Biochemist: The target is a bacterial ferrous iron transporter FeoA-like domain-containing protein: MTASTLATSPLNTTARITDLKGDKVIVSRLREIGFVRGEEVQVRGRAPFGEPILVEIRGAVVALRKTEALCVQL

The starting antibody Fv, numbered sequentially along each chain, is: VH: QVQLVQSGAEVKKPGASVKVSCKVSGYSITSRVVHWVRQAPGKGLEWMGGFIHFLGTTIYAQKFQGRVTMTEDTSTDTAYMELSSLRSEDTAVYYCATRAPGSGNGFALDPWGRGTLVTVSS VL: QSALTQPPSASGSPGQSVTISCTGTSSDIGEFSFVSWYQQHPGKAPKLMIYEVSKRPSGVPDRFSGSKSGNTASLTVSGLQAEDEADYYCSSYALITNRFVFGTGTKVTVL

Predicted starting complex, target first:
């Protein structure tokens, strides 16, 4: 099953951002740090309760809350 | 394929600065994360820091915070490491090494440059 | 940031196995870190031998193997050969902090 957001992306699976949707404050912050359409991302880890979600983007690992990861469309 | 070509050996006096270069060929430097690792004679490998284009910043090892600056020139695909206020303990071979974002290398450094010997003596 | 702890030396005869330990804190080698191993011959740059705890890059023979248990990673060199005589370093990359730390190094001698 192909994931529709970063929140459900399988570990160590390359995906490409298609859009950012959701809370405008969260979306704005994600864009500022570099989550933009066309970037490749991978989920590298999840804590036992599903967050934080450790996402690799352009060689850096960024910790996202689940609410933030839900905004990143794949 | 990807090669890292480092600048030549340097001899410096205590208190001076040194700037070592590392040219990335085969790929654009923006497709790599360049890290710097040094090795004093007879000693082990010591990570100094890495430059991350995406964040627009550098993460330095605490030991070198305040004395090291790492920069990149994307027009020449060249990374630089500048170490200031040199002491005799800074005598070492300085390596650049890279990792590819999103690769299957699991955040490992490959390839490495051949190293640049910096000697600090009075 | 403290270096990862390795034994200073290890030795074995040709054909035998040598195992090198690499110990850190839970933040260094724990759940959200990737461990790598490097081989270094005198006068040469380090060469990547193992990444992601146990994976080998193309061209590295399968007699090099890695593992991790708790806060200790291990490199095993089986079928020891003369060219395996070198210094070996572990490293970890902590995903949360985006930082490397290297081990203290182990000199392997082939008897």
């Amino acid at each position: 099953m192909t994931a529709s957001t970063l929140a459900t992306s399988p570990l160590n699976t390359t995906a490409r951002i298609t859009d950012l949707k959701g809370d405008k404050v969260i979306v704005s912050r994600l864009r500022e740090i570099g989550f933009v359409r066309g970037e490749e991302v991978q989920v590298r880890g999840r804590a036992p309760f599903g967050e934080p979600i450790l996402v690799e983007i352009r060689g850096a690992v960024v910790a996202l809350r689940k609410t933030e990861a839900l905004c990143v469309q794949l | 394929q990807v090669q890292l070509v480092q600048s030549g050996a340097e001899v410096k006096k205590p208190g001076a600065s040194v700037k070592v270069s590392c040219k990335v060929s085969g790929y654009s430097i923006t497709s790599r994360v360049v890290h710097w690792v040094r090795q004093a004679p007879g000693k082990g490998l010591e990570w100094m820091g890495g430059f991350i284009h995406f964040l627009g910043t550098t993460i330095y090892a605490q030991k070198f915070q305040g004395r090291v600056t790492m920069t990149e020139d994307t027009s020449t695909d060249t990374a630089y490491m500048e170490l200031s206020s040199l002491r005799s303990e800074d005598t070492a071979v300085y390596y650049c090494a890279t990792r590819a974002p999103g690769s299957g290398n699991g955040f490992a450094l490959d390839p490495w440059g051949r190293g640049t010997l910096v000697t600090v003596s009075s | 940031q403290s270096a990862l702890t390795q034994p200073p030396s290890a030795s074995g005869s040709p054909g035998q196995s040598v195992t090198i330990s690499c110990t850190g804190t839970s933040s260094d080698i724990g759940e959200f870190s990737f461990v790598s191993w490097y081989q270094q011959h005198p006068g040469k740059a380090p060469k990547l031998m193992i990444y992601e705890v146990s994976k080998r890059p193309s061209g590295v023979p399968d007699r090099f193997s890695g593992s991790k248990s708790g806060n200790t990673a291990s490199l095993t060199v089986s079928g020891l050969q003369a060219e395996d005589e070198a210094d070996y370093y572990c490293s970890s990359y902590a995903l949360i902090t985006n930082r490397f730390v290297f081990g203290t190094g182990t000199k392997v001698t082939v008897l």

Structural biologist: Every structure and binding effect here is a computational prediction, with no experimental measurement behind it.

Biochemist: Heavy V33 in CDR-H1 grazes target R58 and G59. Does V33N improve or worsen binding?

Structural biologist: It's predicted to worsen it. The mutant has no reliable pose, and valine's faint contacts don't explain the loss.

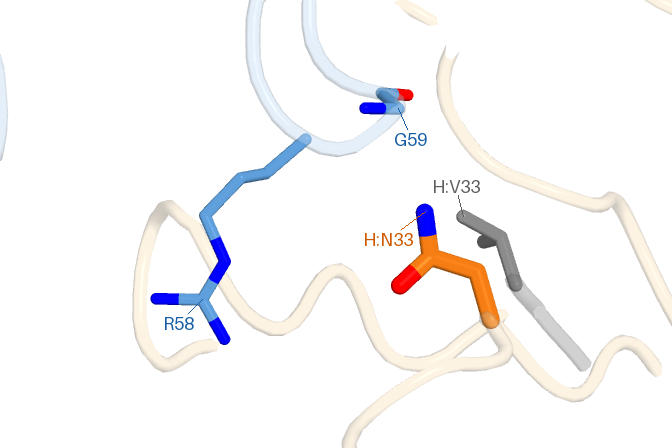
Heavy V33N near target R58 and G59, with the old side chain gray, the new one orange and target residues blue. Dashes in these pictures mark polar contacts in a single prediction; a bond that most other predictions lack is treated as absent in the text.

Biochemist: Light F32 in CDR-L1 rests against target G45, R46 and L54. If I introduce F32Y, does binding go down?

Structural biologist: Yes, predicted binding drops. Tyrosine keeps L54 and hydrogen-bonds to the R46 backbone, but loses the packing on G45 and R46. The bond apparently doesn't repay that.

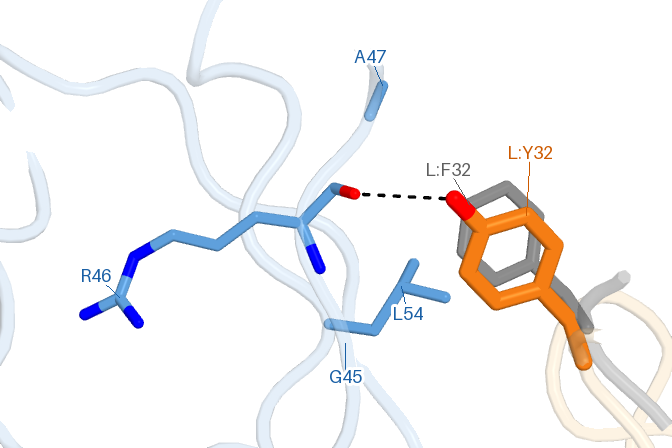
Light F32Y with target G45, R46, A47 and L54.

Biochemist: Back at heavy V33, on the edge of target R58 and G59, is V33R worth it?

Structural biologist: Probably not; binding is predicted to fall sharply, with no dependable pose. Both replacements are polar, and arginine may add crowding and repulsion from target R58.

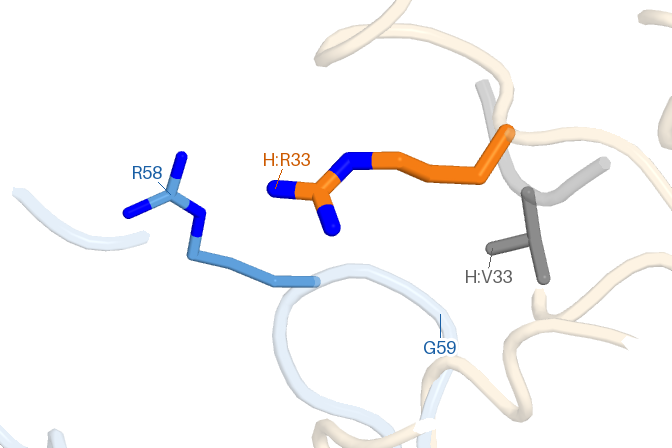
Heavy V33R laid onto the earlier pose, near target R58 and G59.

Biochemist: Light N98 in CDR-L3 touches target V61 and hydrogen-bonds to its backbone. Is N98Y an upgrade over the incumbent?

Structural biologist: No, it's a large predicted downgrade, and the placement becomes uncertain. A bulky ring probably can't reproduce the short amide's bond to that strand.

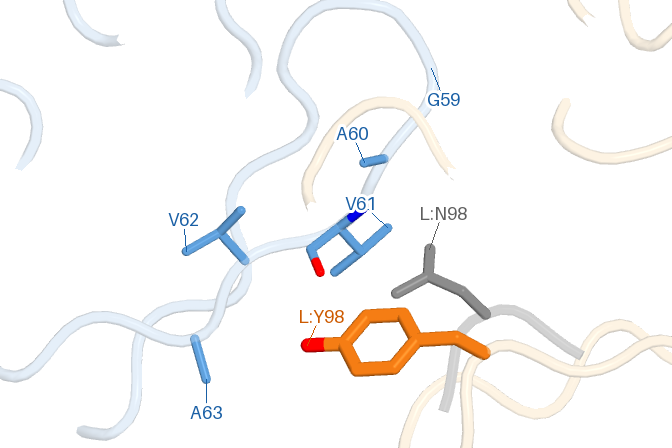
Light N98Y laid onto the earlier pose, with target G59 through A63.

Biochemist: Heavy F54 in CDR-H2 lies against target I33, G34, I57 and R58. What do you expect from F54A?

Structural biologist: Probably unchanged binding, so the incumbent stays. Alanine keeps only R58, while a backbone hydrogen bond from heavy G102 switches from target Q42 to R44. The ring seems to contribute less here than its contacts suggest.

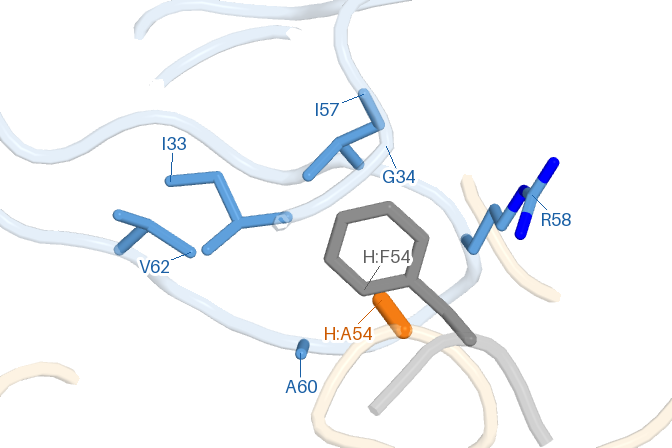
Heavy F54A with target I33, G34, I57, R58, A60 and V62.

Biochemist: Heavy F107 in CDR-H3 sits on target R44, E56 and V61. Does F107Y help or hurt?

Structural biologist: It hurts badly in the prediction, leaving no trustworthy pose. I infer a close fit with little room for an added hydroxyl.

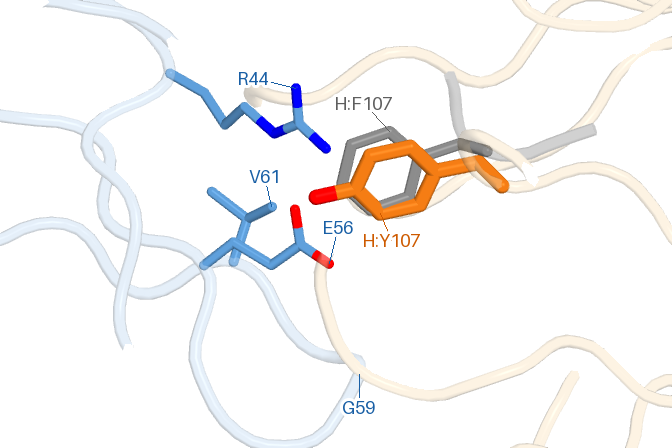
Heavy F107Y with target R44, E56, G59 and V61.

Biochemist: If light N98L replaces the asparagine bonded to target V61, does binding drop?

Structural biologist: Yes, steeply, by prediction, and the pose is unresolved. Leucine is close to asparagine in size, so the missing hydrogen bond is a likelier common cause than bulk for this and the tyrosine result.

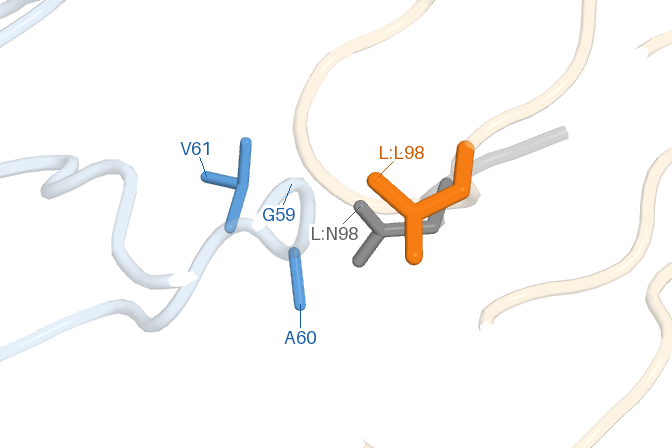
Light N98L with target G59, A60 and V61.

Biochemist: Light E31 in CDR-L1 makes no consistent contact with the target. Is E31R worth making?

Structural biologist: Probably, yes. A gain is predicted, and this becomes the incumbent. Arginine just brushes target P48, and heavy G102 trades its backbone bond to target Q42 for one to R44. That trade also appears in the neutral F54A mutant, so the contacts explain little. Removing a negative charge near target R46 might help.

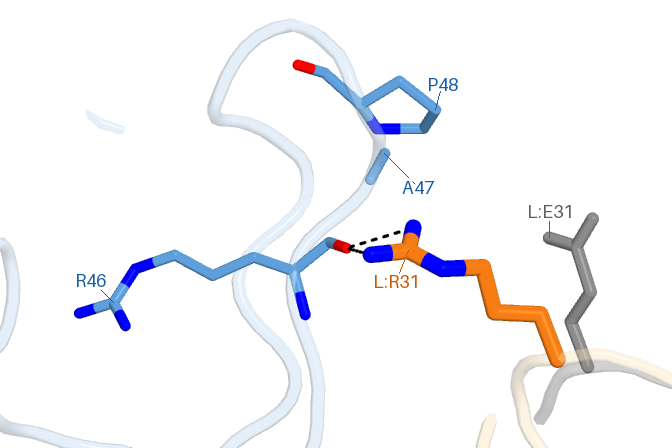
Light E31R with target R46, A47 and P48.

Biochemist: Heavy G102 in CDR-H3 now bonds through its backbone to target R44 and E56. Is G102D an upgrade?

Structural biologist: No, the model shows a major downgrade and no settled pose. A carboxylate so near target E56 would probably be repelled.

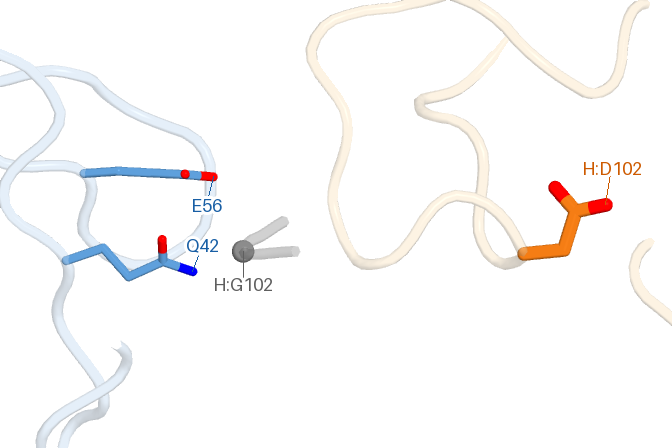
Heavy G102D laid onto the earlier pose, with target Q42 and E56.

Biochemist: In the incumbent, light F32 covers target G45, R46, A47 and L54. What's the expected outcome of F32H?

Structural biologist: Probably diminished binding. Histidine keeps those contacts except A47. Taken with tyrosine, that suggests this patch prefers a wholly nonpolar ring.

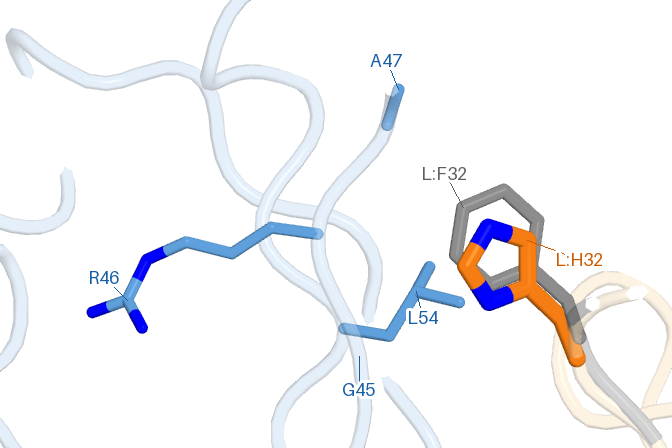
Light F32H with target G45, R46, A47 and L54.

Biochemist: Would heavy F107R, replacing the ring on target R44, E56 and V61, improve or worsen binding?

Structural biologist: Worsen it greatly, the prediction says, with no convincing pose. Arginine could in principle pair with target E56, but it may be too long for the space, and it brings positive charge toward R44.

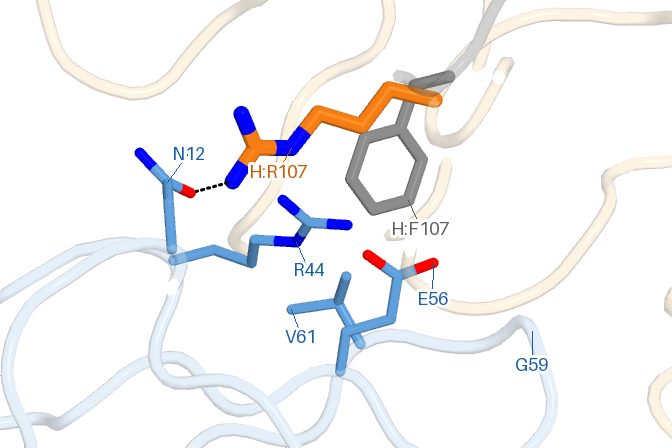
Heavy F107R with target N12, R44, E56, G59 and V61.

Biochemist: Light R31 only skims target P48. If I introduce R31Y, does binding go down?

Structural biologist: Yes, it's expected to drop, so arginine stays. Tyrosine reaches target R46, A47 and P48, but all loosely. Since it is uncharged, arginine's advantage may involve more than removing glutamate's charge, though the contacts don't show what.

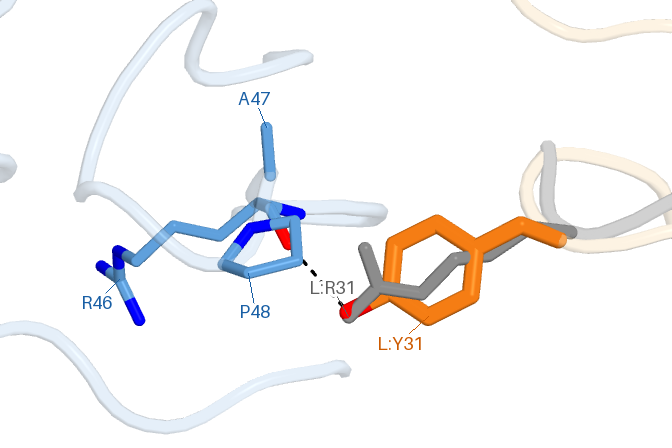
Light R31Y with target R46, A47 and P48.

Biochemist: What about heavy G102L, where glycine's backbone bonds to target R44 and E56? Worth it?

Structural biologist: Probably, yes. Predicted binding rises, and this mutant takes over as incumbent, carrying light E31R along. Leucine packs against target E40, V41, Q42 and E56, with backbone bonds to Q42 and E56. Heavy S103 picks up the backbone bond to target R44, and heavy R99 gains a salt bridge with target E56, though heavy P101 leaves target R58.

Leucine probably covers surface that glycine leaves bare, including the carbon stems of polar side chains. So there is room here, which points to charge as aspartate's problem.

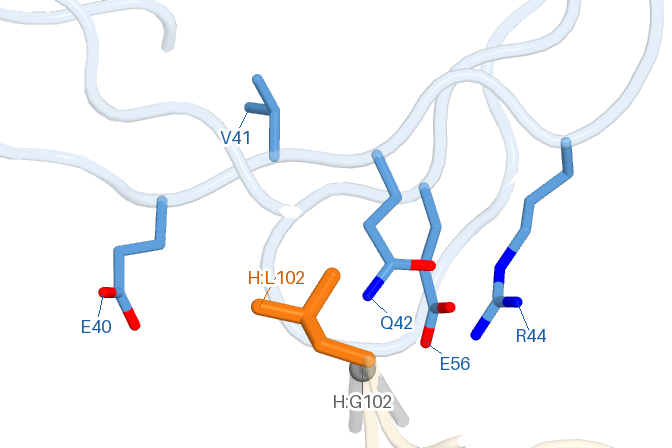
Heavy G102L with target E40, V41, Q42, R44 and E56.

Biochemist: Is heavy F107S an upgrade, with serine replacing the ring against target R44, E56 and V61?

Structural biologist: No, it's a predicted downgrade. Serine hydrogen-bonds to target R44 and E56, and R44 also gains packing from light F34 and a salt bridge with light E52. But position 107 loses target V61, heavy P101 loses target G59, and heavy L102 loses both backbone bonds. The ring seems to brace CDR-H3 in a way these polar contacts can't replace.

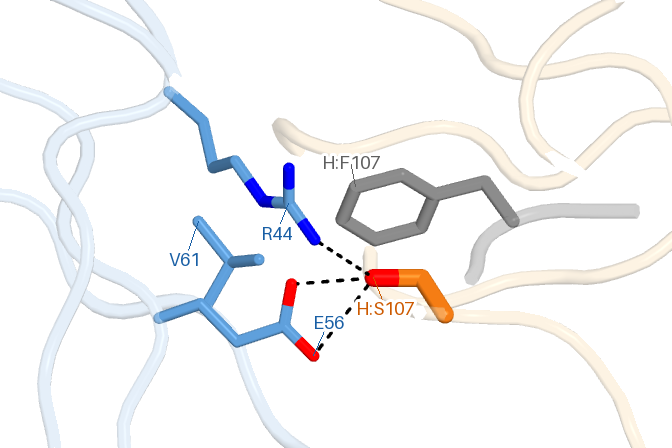
Heavy F107S with target R44, E56 and V61.

Biochemist: Heavy L55 in CDR-H2 touches target A60 in the starting design but has no stable contact in the incumbent. What do you expect from L55F?

Structural biologist: Probably improved binding, making it the new incumbent. Phenylalanine settles on target A60, while neighboring heavy F54 gains contact with target F35 and a backbone-to-backbone hydrogen bond with R58. The larger ring may seat the whole loop more firmly.

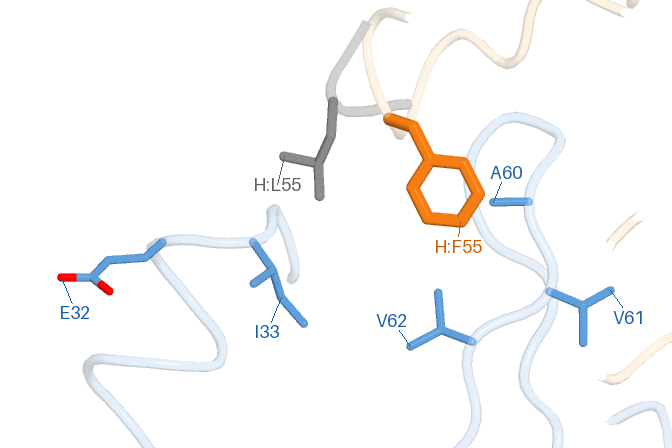
Heavy L55F with target E32, I33, A60, V61 and V62.

Biochemist: Which design comes out best overall?

Structural biologist: The one combining light E31R, heavy G102L and heavy L55F. Its predicted binding is far better than the start's, and its interface is modelled with confidence: VH: QVQLVQSGAEVKKPGASVKVSCKVSGYSITSRVVHWVRQAPGKGLEWMGGFIHFFGTTIYAQKFQGRVTMTEDTSTDTAYMELSSLRSEDTAVYYCATRAPLSGNGFALDPWGRGTLVTVSS VL: QSALTQPPSASGSPGQSVTISCTGTSSDIGRFSFVSWYQQHPGKAPKLMIYEVSKRPSGVPDRFSGSKSGNTASLTVSGLQAEDEADYYCSSYALITNRFVFGTGTKVTVL

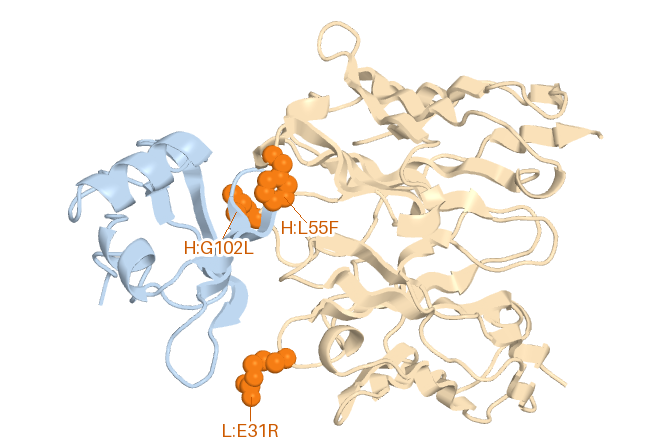
The final complex, with the target pale blue, the binder pale orange and the changed side chains as orange spheres.

Biochemist: So what does this target want from a binder?

Structural biologist: The predictions favor nonpolar side chains on its strands, anchored by hydrogen bonds involving backbone. They favor phenylalanine at heavy 107 over target R44, E56 and V61, leucine at heavy 102 along target E40 to Q42, and phenylalanine at light 32 across target G45 to A47 and L54. Light 98 needs its asparagine for the bond to target V61. Phenylalanine at heavy 55 and arginine at light 31 help at the margins.

Heavy I52 and R99 and light L95 and I96 also make contact, but their preferences are untested. Heavy F54 touches a broad patch, yet alanine is tolerated there in the starting design.

The predictions argue against an acid at heavy 102, more polar replacements for heavy V33, heavy F107 or light F32, and hydrophobic replacements for light N98. A new hydrogen bond is not enough when it costs good packing.